Student: The target is the small ribosomal subunit protein bS6 from Natranaerobiales, and the binder is a nanobody, numbered sequentially along its chain.

Target sequence: MRAYEVVYVLTPDLEEEQVEEKHNEFKSVIERYGGAPGEIDVWGKRRLAYEIDDYQEGIYALRKFQGENQVLTELERSLKMDESILRYLIARDEDA

Starting nanobody: DVQLVESGGGLVQPGGSLRLSCAYSGSNIFVDSVDWYRQAPGKERELVAGIKIGTVLEADSTNYADSVKGRFTISRDSAKNTVYLQMNSLKPEDTAVYYCNARIISPAGIVDYWGQGTQVTVSS

Predicted structure:
């Protein structure tokens, strides 16, 4: 399995419980498709350089994980389809 | 702390070629897109070429200004954290300072960063 990082930005109007629910939801996607979710680093609420969908800030988190290509595909699909996700990127973790 | 560094500029004869590099670095950074802009003396800064970094589901997406289509090619090397602008069939009107502009996700949020620029001069 290869090491990856995902950064995602949630809409700022989610309550703390809803935010935690989203973190667990994406963790479960990784597990479901045979990946290994790792440490999550919650960056918190930050401004956006440009307004995205009428928001000027978002809630940021970075999660490390391991997996094969199917995990990447399904995680990206889940993030792309989720209306509370303003932006996301998945990158290979070269430091792992 | 994000750094963007352009290199590869210089003096070249008409019809010649140059390859510009935009190297980016920083802790916990994720590059969303990189654009090349240029600014000639007395003119406004203009978009030359851009690349949206691809995903597992989608390939890299590129776009070009009409004035450079067929002559310039933007590309990247993810292993080196570098975006390139290959400039062929250069003309005097391509003379400008070239800047890279990157949209980056980091602990600072989503922020657009600019390099300091690299001079390209096309003259005989």
């Amino acid at each position: 399995m290869r090491a990856y990082e995902v950064v995602y930005v949630l809409t700022p109007d989610l309550e703390e419980e809803q935010v935690e629910e989203k973190h667990n939801e994406f963790k479960s996607v990784i597990e479901r498709y045979g990946g290994a979710p790792g440490e999550i680093d919650v960056w918190g609420k930050r401004r956006l350089a440009y307004e995205i969908d009428d928001y000027q800030e978002g809630i940021y988190a970075l999660r490390k994980f391991q997996g094969e290509n199917q995990v990447l595909t399904e995680l990206e699909r889940s993030l792309k389809m989720d209306e509370s996700i303003l932006r996301y990127l998945i990158a290979r973790d070269e430091d792992a | 702390d994000v750094q963007l560094v352009e290199s590869g500029g210089g003096l070249v004869q008409p019809g010649g070629s140059l390859r510009l590099s935009c190297a980016y670095s920083g802790s916990n950074i994720f590059v969303d897109s990189v654009d090349w802009y240029r600014q000639a003396p007395g003119k406004e800064r203009e978009l030359v070429a851009g690349i949206k970094i691809g995903t597992v589901l989608e390939a890299d997406s590129t776009n070009y200004a009409d004035s450079v289509k067929g002559r310039f090619t933007i590309s990247r090397d993810s292993a080196k954290n570098t975006v390139y602008l290959q400039m062929n069939s250069l003309k005097p009107e391509d003379t400008a300072v070239y800047y890279c502009n990157a949209r980056i996700i980091s602990p600072a949020g989503i922020v657009d960063y600019w390099g300091q620029g690299t001079q390209v001069t096309v003259s005989s």

What is the site like?

Tutor: The target offers a sheet face with Val7, Trp43, Tyr60, Leu62 and Leu89, bordered by charged residues such as Asp41 and Arg87. Nearby are a loop carrying Leu48, Ala49 and Tyr50, and a helix carrying Glu76 and Lys80. Every structure and binding outcome here comes from a structure prediction model, not from measurement.

Student: The starting nanobody is our first incumbent, the design to compare against. What do D32N and G109Q do?

Tutor: They are predicted to diminish binding sharply. The binder's Asp32 in CDR1 had a salt bridge with target Arg87, which neutral asparagine cannot form, while Gly109 in CDR3 only grazed the target. No reliable pose emerges, and either substitution could be responsible.

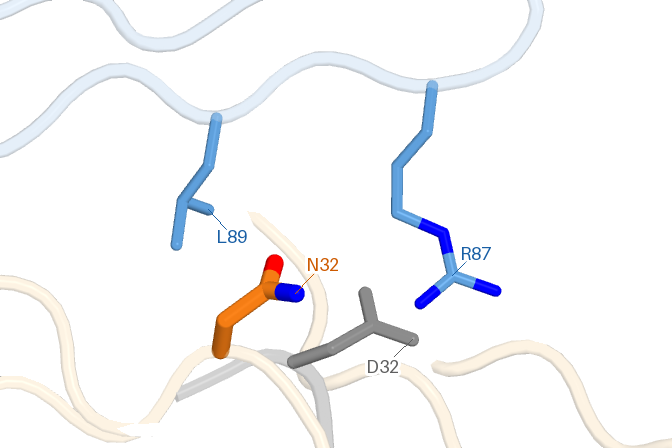
D32N near target Arg87 and Leu89, with the old side chain gray, the new one orange and target residues blue. In every panel, a dashed line is a polar contact in that particular model; the discussion ignores those that don't recur across predictions.

Student: What about N28T with V111P?

Tutor: That pair is expected to hurt. Threonine in CDR1 rests on target Trp43 as asparagine did. However, the binder's Ile110 loses its packing on target Leu48 and its backbone hydrogen bonds to Ala49 and Tyr60. The adjacent proline plausibly distorts CDR3.

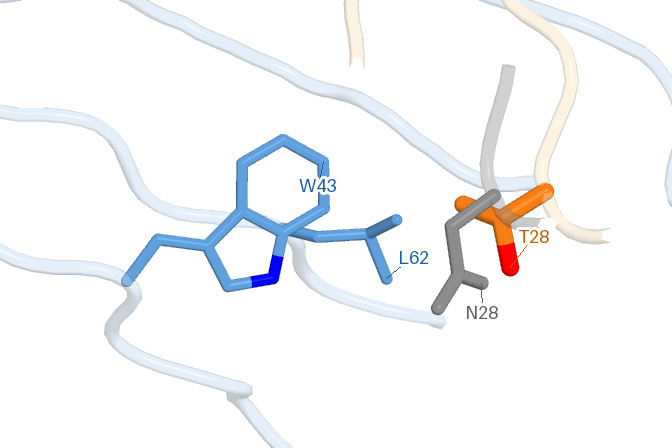
N28T beside target Trp43 and Leu62.

Student: And F30M with I105F?

Tutor: This design is far less likely to bind, by the model. The binder's Phe30 lay across target Glu5, Val7, Leu62, Leu89 and Ala91, and its Ile105 against Val7, Tyr60 and Leu89. The new pose is uncertain, but hydrophobicity alone seems insufficient, so shape probably matters.

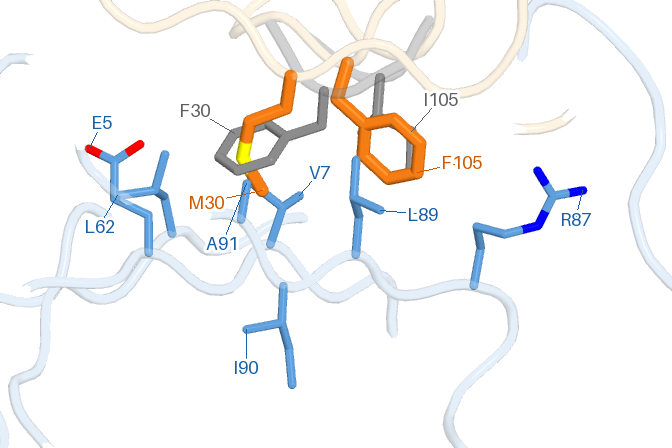
F30M and I105F around target Val7, Leu62 and Leu89.

Student: How do V56T and E58G in CDR2 fare?

Tutor: They are predicted to destabilize the complex severely, leaving no dependable pose. On the target helix, the binder's Val56 packed against Leu72 and its Glu58 paired with Lys80. Threonine makes the first contact more polar, and glycine removes the charge behind the second.

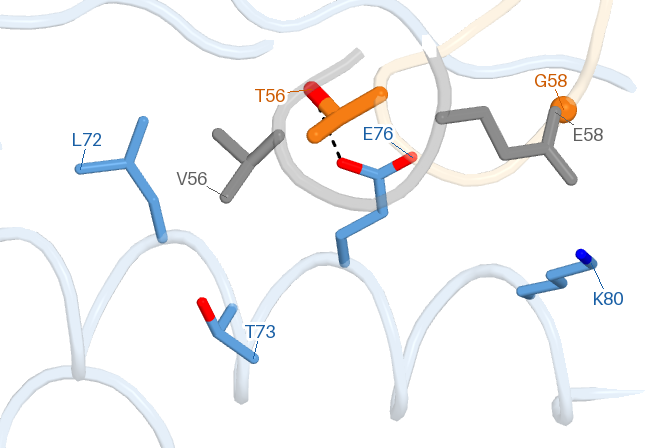
V56T and E58G by target Leu72, Glu76 and Lys80.

Student: What happens with N28R and I110L?

Tutor: The pair is predicted to boost binding and becomes the incumbent. The binder's Arg28 trades packing on target Trp43 for a salt bridge with Asp41. Its Leu110 keeps the backbone bonds and the Leu48 contact, but leans on target Tyr50 instead of Tyr60 and Arg87. Either change could supply the gain.

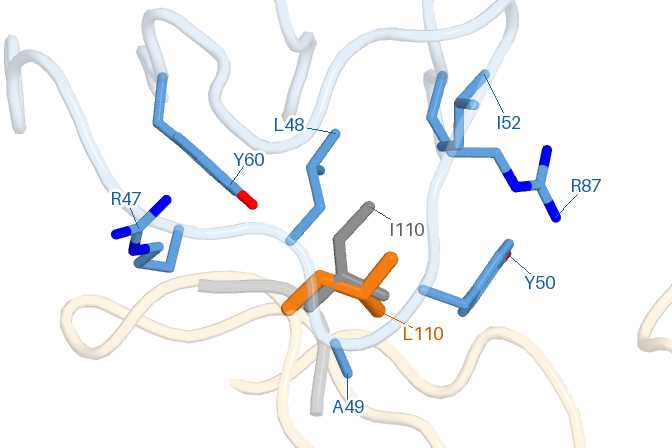
I110L among target Leu48, Ala49, Tyr50, Tyr60 and Arg87.

Student: Next come K52L and A108Y.

Tutor: Binding is expected to suffer. Leucine removes the binder's positive Lys52 from beside target Arg87, which sounds helpful, but makes little contact itself. The tyrosine in CDR3 merely brushes target Arg46 and Arg47. These contacts don't explain the decline.

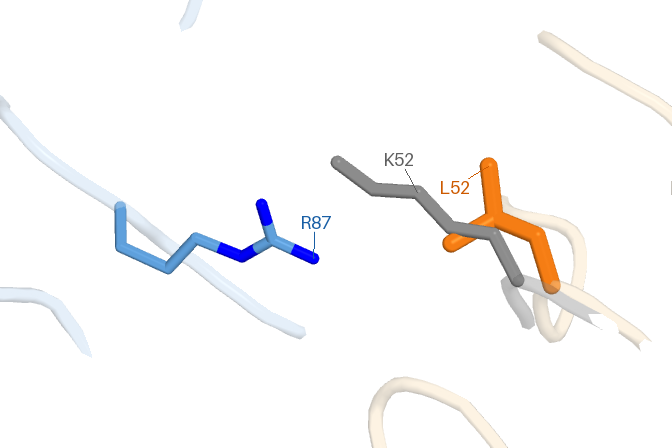
K52L next to target Arg87.

Student: What of G109N and L110Y?

Tutor: By the model, binding becomes much less likely. The binder's Tyr110 actually adds hydrogen bonds to target Tyr50 and Arg87, although the backbone bond to Tyr60 disappears. Its Asn109 only skims Tyr60. Extra contacts may not compensate if the loop is strained by a large ring or by losing glycine.

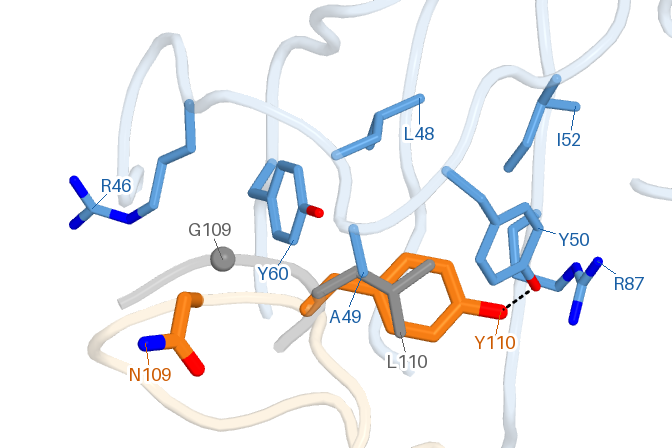
L110Y and G109N near target Leu48, Tyr50, Tyr60 and Arg87.

Student: And R28W with R103K?

Tutor: Together they are predicted to destabilize the complex. The binder's Trp28 packs on target Trp43 and Leu62 but gives up the Asp41 salt bridge. Lys103 in CDR3 lies against target Tyr50 as arginine did, so the lost charge pair is the likelier cause.

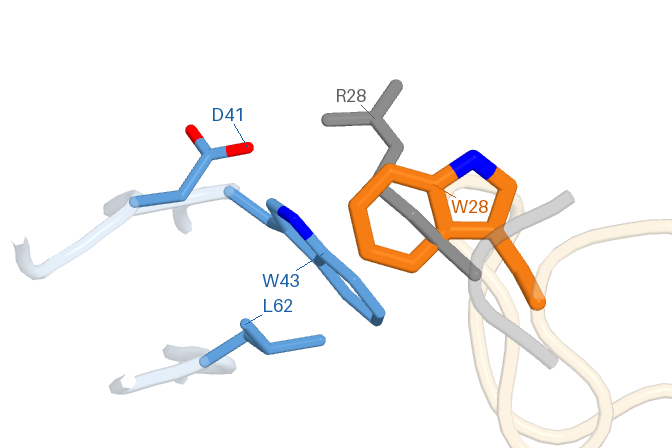
R28W with target Asp41, Trp43 and Leu62.

Student: How about F30L and T55G?

Tutor: Expect them to hurt badly. The binder's Leu30 retains only target Val7 from the phenylalanine's broad footprint, and Gly55 loses threonine's hydrogen bond to target Glu76. The binder's Val56 and Leu57 also release their backbone bonds to Glu76, with Val56 shifting toward target Ile90 and Ala91. CDR2 appears to slip from its place.

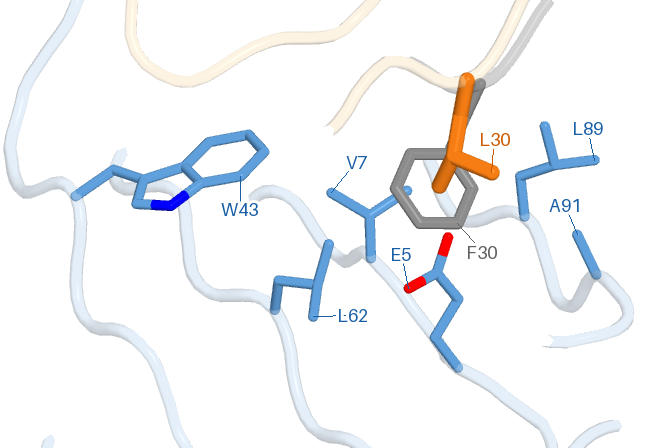
F30L over target Val7, Leu62, Leu89 and Ala91.

Student: What do V34A and V111N give?

Tutor: A design that is more likely to bind, by the model, and a new incumbent. Position 34 of the binder has no lasting target contact, and position 111 still only grazes target Ala49. The binder's Asp112 gains a hydrogen bond and packing with target Tyr50, while Leu110 leaves that ring. The benefit may be indirect, through loop positioning.

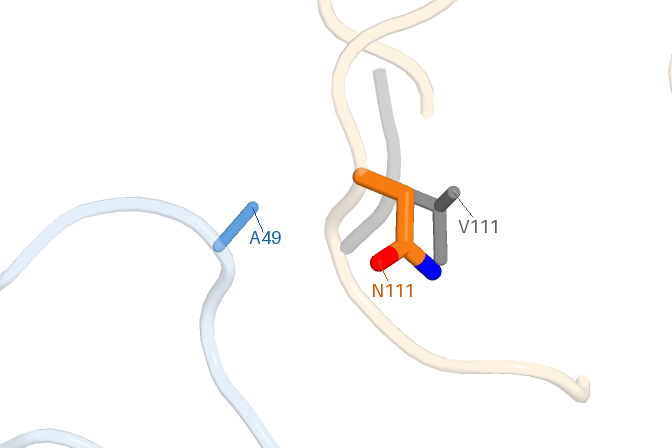
V111N beside target Ala49.

Student: And R103M with G109V?

Tutor: Predicted binding diminishes steeply. The binder's Met103 packs on target Ala49 and Tyr50 and removes a positive charge near Arg87. Yet Val109 makes no lasting contact, and neighboring Leu110 loses target Leu48 and its backbone bond to Tyr60. I suspect the branched valine disturbs a conformation that glycine allows.

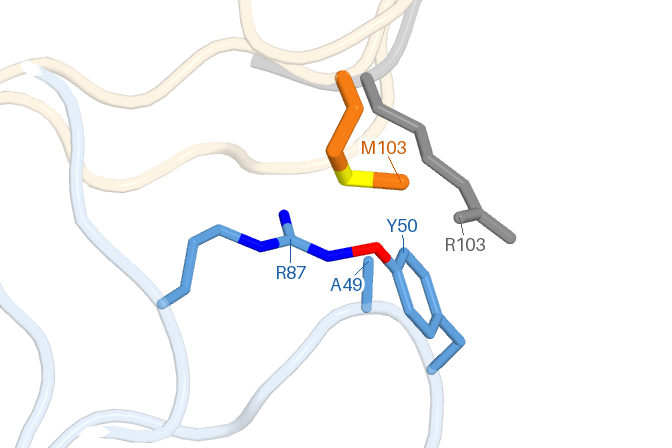
R103M near target Ala49, Tyr50 and Arg87.

Student: What about A108G and L110I?

Tutor: They are expected to hurt. Back at position 110, the binder's isoleucine regains packing on target Tyr60 and Arg87 and keeps the backbone bonds, while Gly108 hardly meets target Arg46. Nothing obvious is lost. Leucine may fit better, or the added glycine may loosen CDR3.

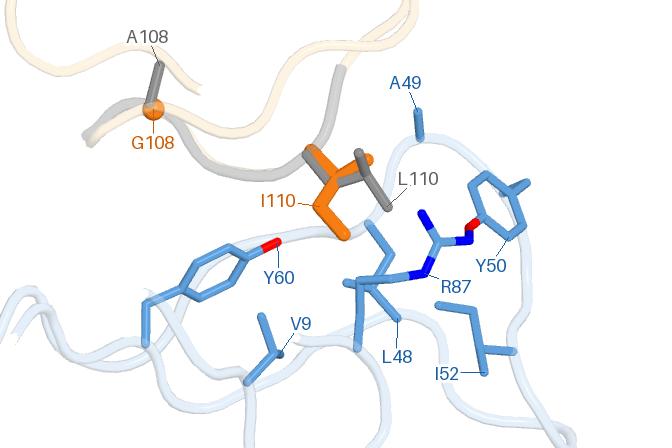
L110I and A108G around target Leu48, Tyr60 and Arg87.

Student: Now V31I and P107I?

Tutor: Predicted binding is essentially unchanged, so the incumbent stays. The binder's Ile31 remains marginal to target Leu89, and Ile107 preserves proline's packing on Trp43 and backbone bond to Arg46. Target Tyr50 switches partners from Asp112 back to Leu110.

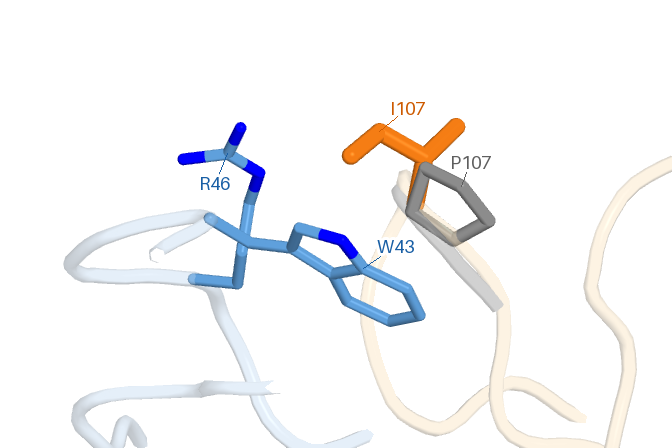
P107I against target Trp43 and Arg46.

Student: What follows from L110K and N111L?

Tutor: The complex is predicted to be greatly destabilized, with no trustworthy pose. The binder's Leu110 sat against target Leu48. Lysine would bring a positive charge to that nonpolar contact, near target Arg87, though losing the polar Asn111 may contribute too.

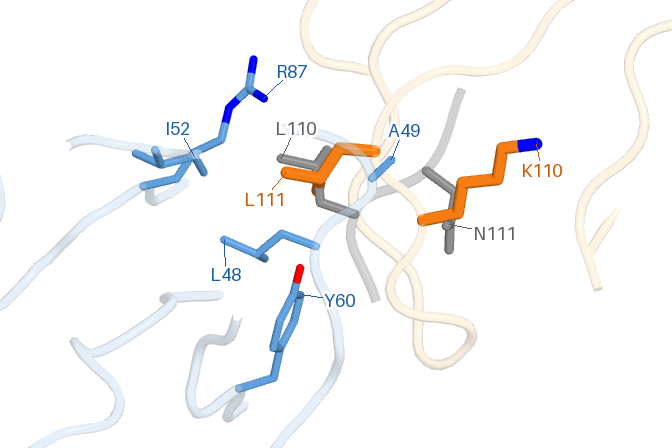
L110K and N111L near target Leu48, Ala49 and Arg87.

Student: And F30L with I105L?

Tutor: This one is much less likely to bind, by the model, and its placement is unresolved. Both binder residues covered target Val7 and Leu89. Leucine lacks the flat ring of Phe30 and branches differently from Ile105, so even conservative substitutions may spoil the fit.

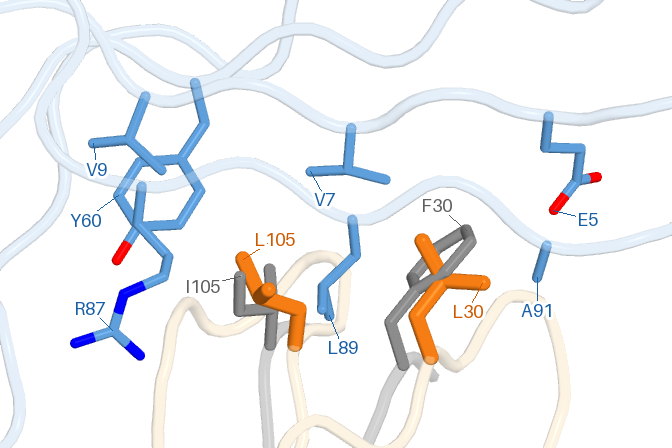
F30L and I105L by target Val7, Tyr60 and Leu89.

Student: How do G109W and N111V do?

Tutor: They are expected to hurt greatly, and no convincing pose appears. Valine at 111 was compatible with a docked binder earlier, so suspicion falls mainly on tryptophan. It may not fit where glycine passed target Arg46, Arg47 and Tyr60.

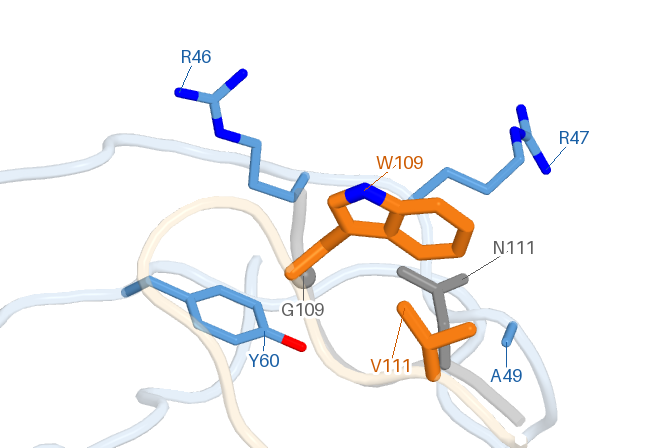
G109W and N111V near target Arg46, Arg47, Ala49 and Tyr60.

Student: What about V31L and R103F?

Tutor: They are predicted to stabilize the complex, and this design takes over as incumbent. The binder's Leu31 still only brushes target Leu89. Its Phe103 packs on target Ala49 and Tyr50, with no charge to repel Arg87. Binder Asp32 gains hydrogen bonds to Tyr50 and, through a backbone contact, Arg87, while Asp112 leaves Tyr50 and Ile105 leaves Leu89.

Phenylalanine looks like the main contributor, though it isn't tested alone. Methionine offered similar contacts, but its partner G109V may have masked any benefit.

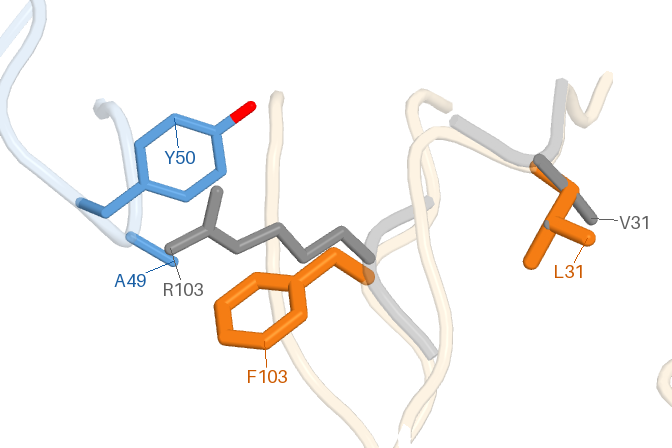
R103F and V31L with target Ala49 and Tyr50.

Student: And D32Y with G109Y?

Tutor: Binding is predicted to diminish drastically, with no credible pose. The binder's Asp32 linked target Tyr50 and Arg87, and tyrosine cannot reproduce its salt bridge. The second tyrosine adds bulk where glycine had no side chain.

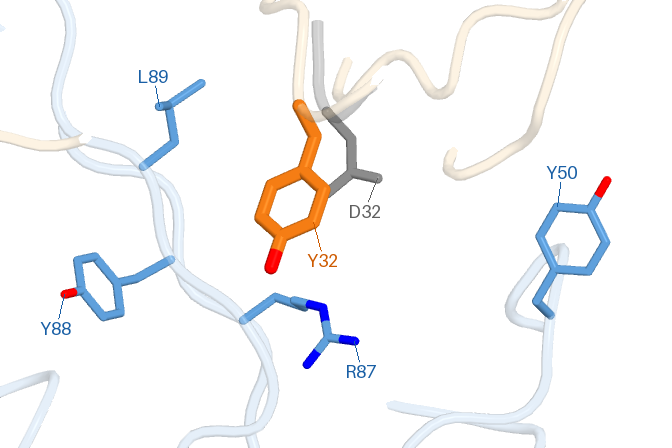
D32Y near target Tyr50 and Arg87.

Student: What do I105V and G109N do?

Tutor: They make binding far less likely, by the model, and the pose is indeterminate. Valine shortens the binder side chain that reached target Val7 and Tyr60. Every replacement of Gly109 accompanies a large predicted loss, which suggests glycine matters, although each comes with another substitution.

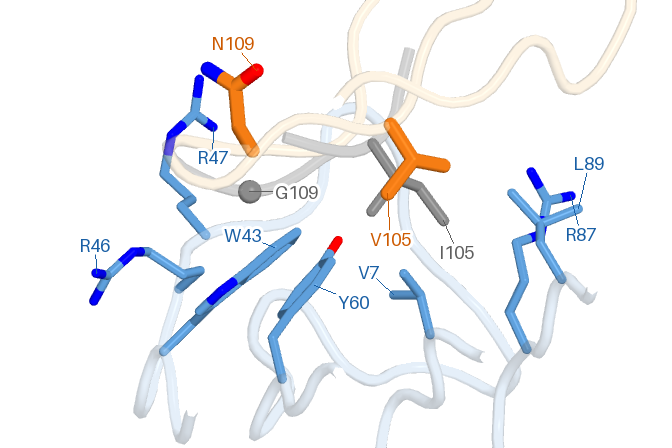
I105V and G109N around target Val7, Arg46 and Tyr60.

Student: Which design is best overall?

Tutor: The one carrying N28R, V31L, V34A, R103F, I110L and V111N. It has a confidently modelled interface and is much more likely to bind than the start, by the model.

Final nanobody: DVQLVESGGGLVQPGGSLRLSCAYSGSRIFLDSADWYRQAPGKERELVAGIKIGTVLEADSTNYADSVKGRFTISRDSAKNTVYLQMNSLKPEDTAVYYCNAFIISPAGLNDYWGQGTQVTVSS

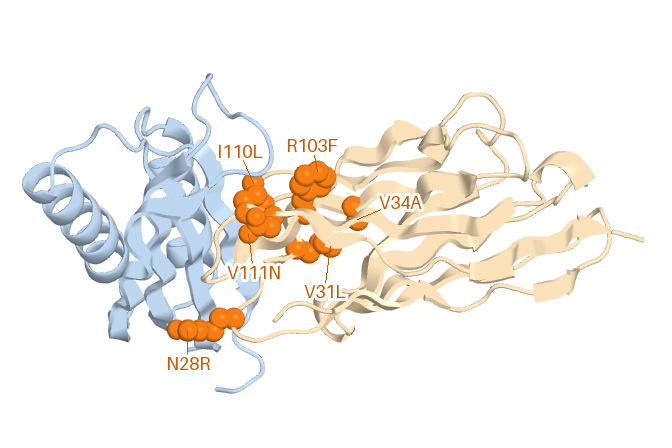
The final complex, with the target pale blue, the binder pale orange and side chains that differ from the start as orange spheres.

Student: So what does this target want from a binder?

Tutor: The predictions favor shape-matched hydrophobic side chains on the target's sheet: binder Phe30 over Val7, Leu62 and Leu89, and Ile105 against Val7 and Tyr60. At the target's loop they favor an uncharged ring at binder position 103 against Tyr50, and Leu110 against Leu48, with its backbone bonded to Ala49 and Tyr60.

Around that core they favor opposite charges: binder Arg28 with target Asp41, Asp32 with Arg87, and Glu58 with Lys80. The binder's Thr55, Val56 and Leu57 hold the helix through packing and hydrogen bonds to target Glu76. Binder position 107 appears to accept proline or isoleucine, and asparagine suits 111.

Because substitutions come in pairs, individual effects remain inferences. Still, the predictions argue against replacing the binder's Gly109, reshaping Phe30 or Ile105, removing its salt bridges, or placing lysine or tyrosine at 110 or proline at 111.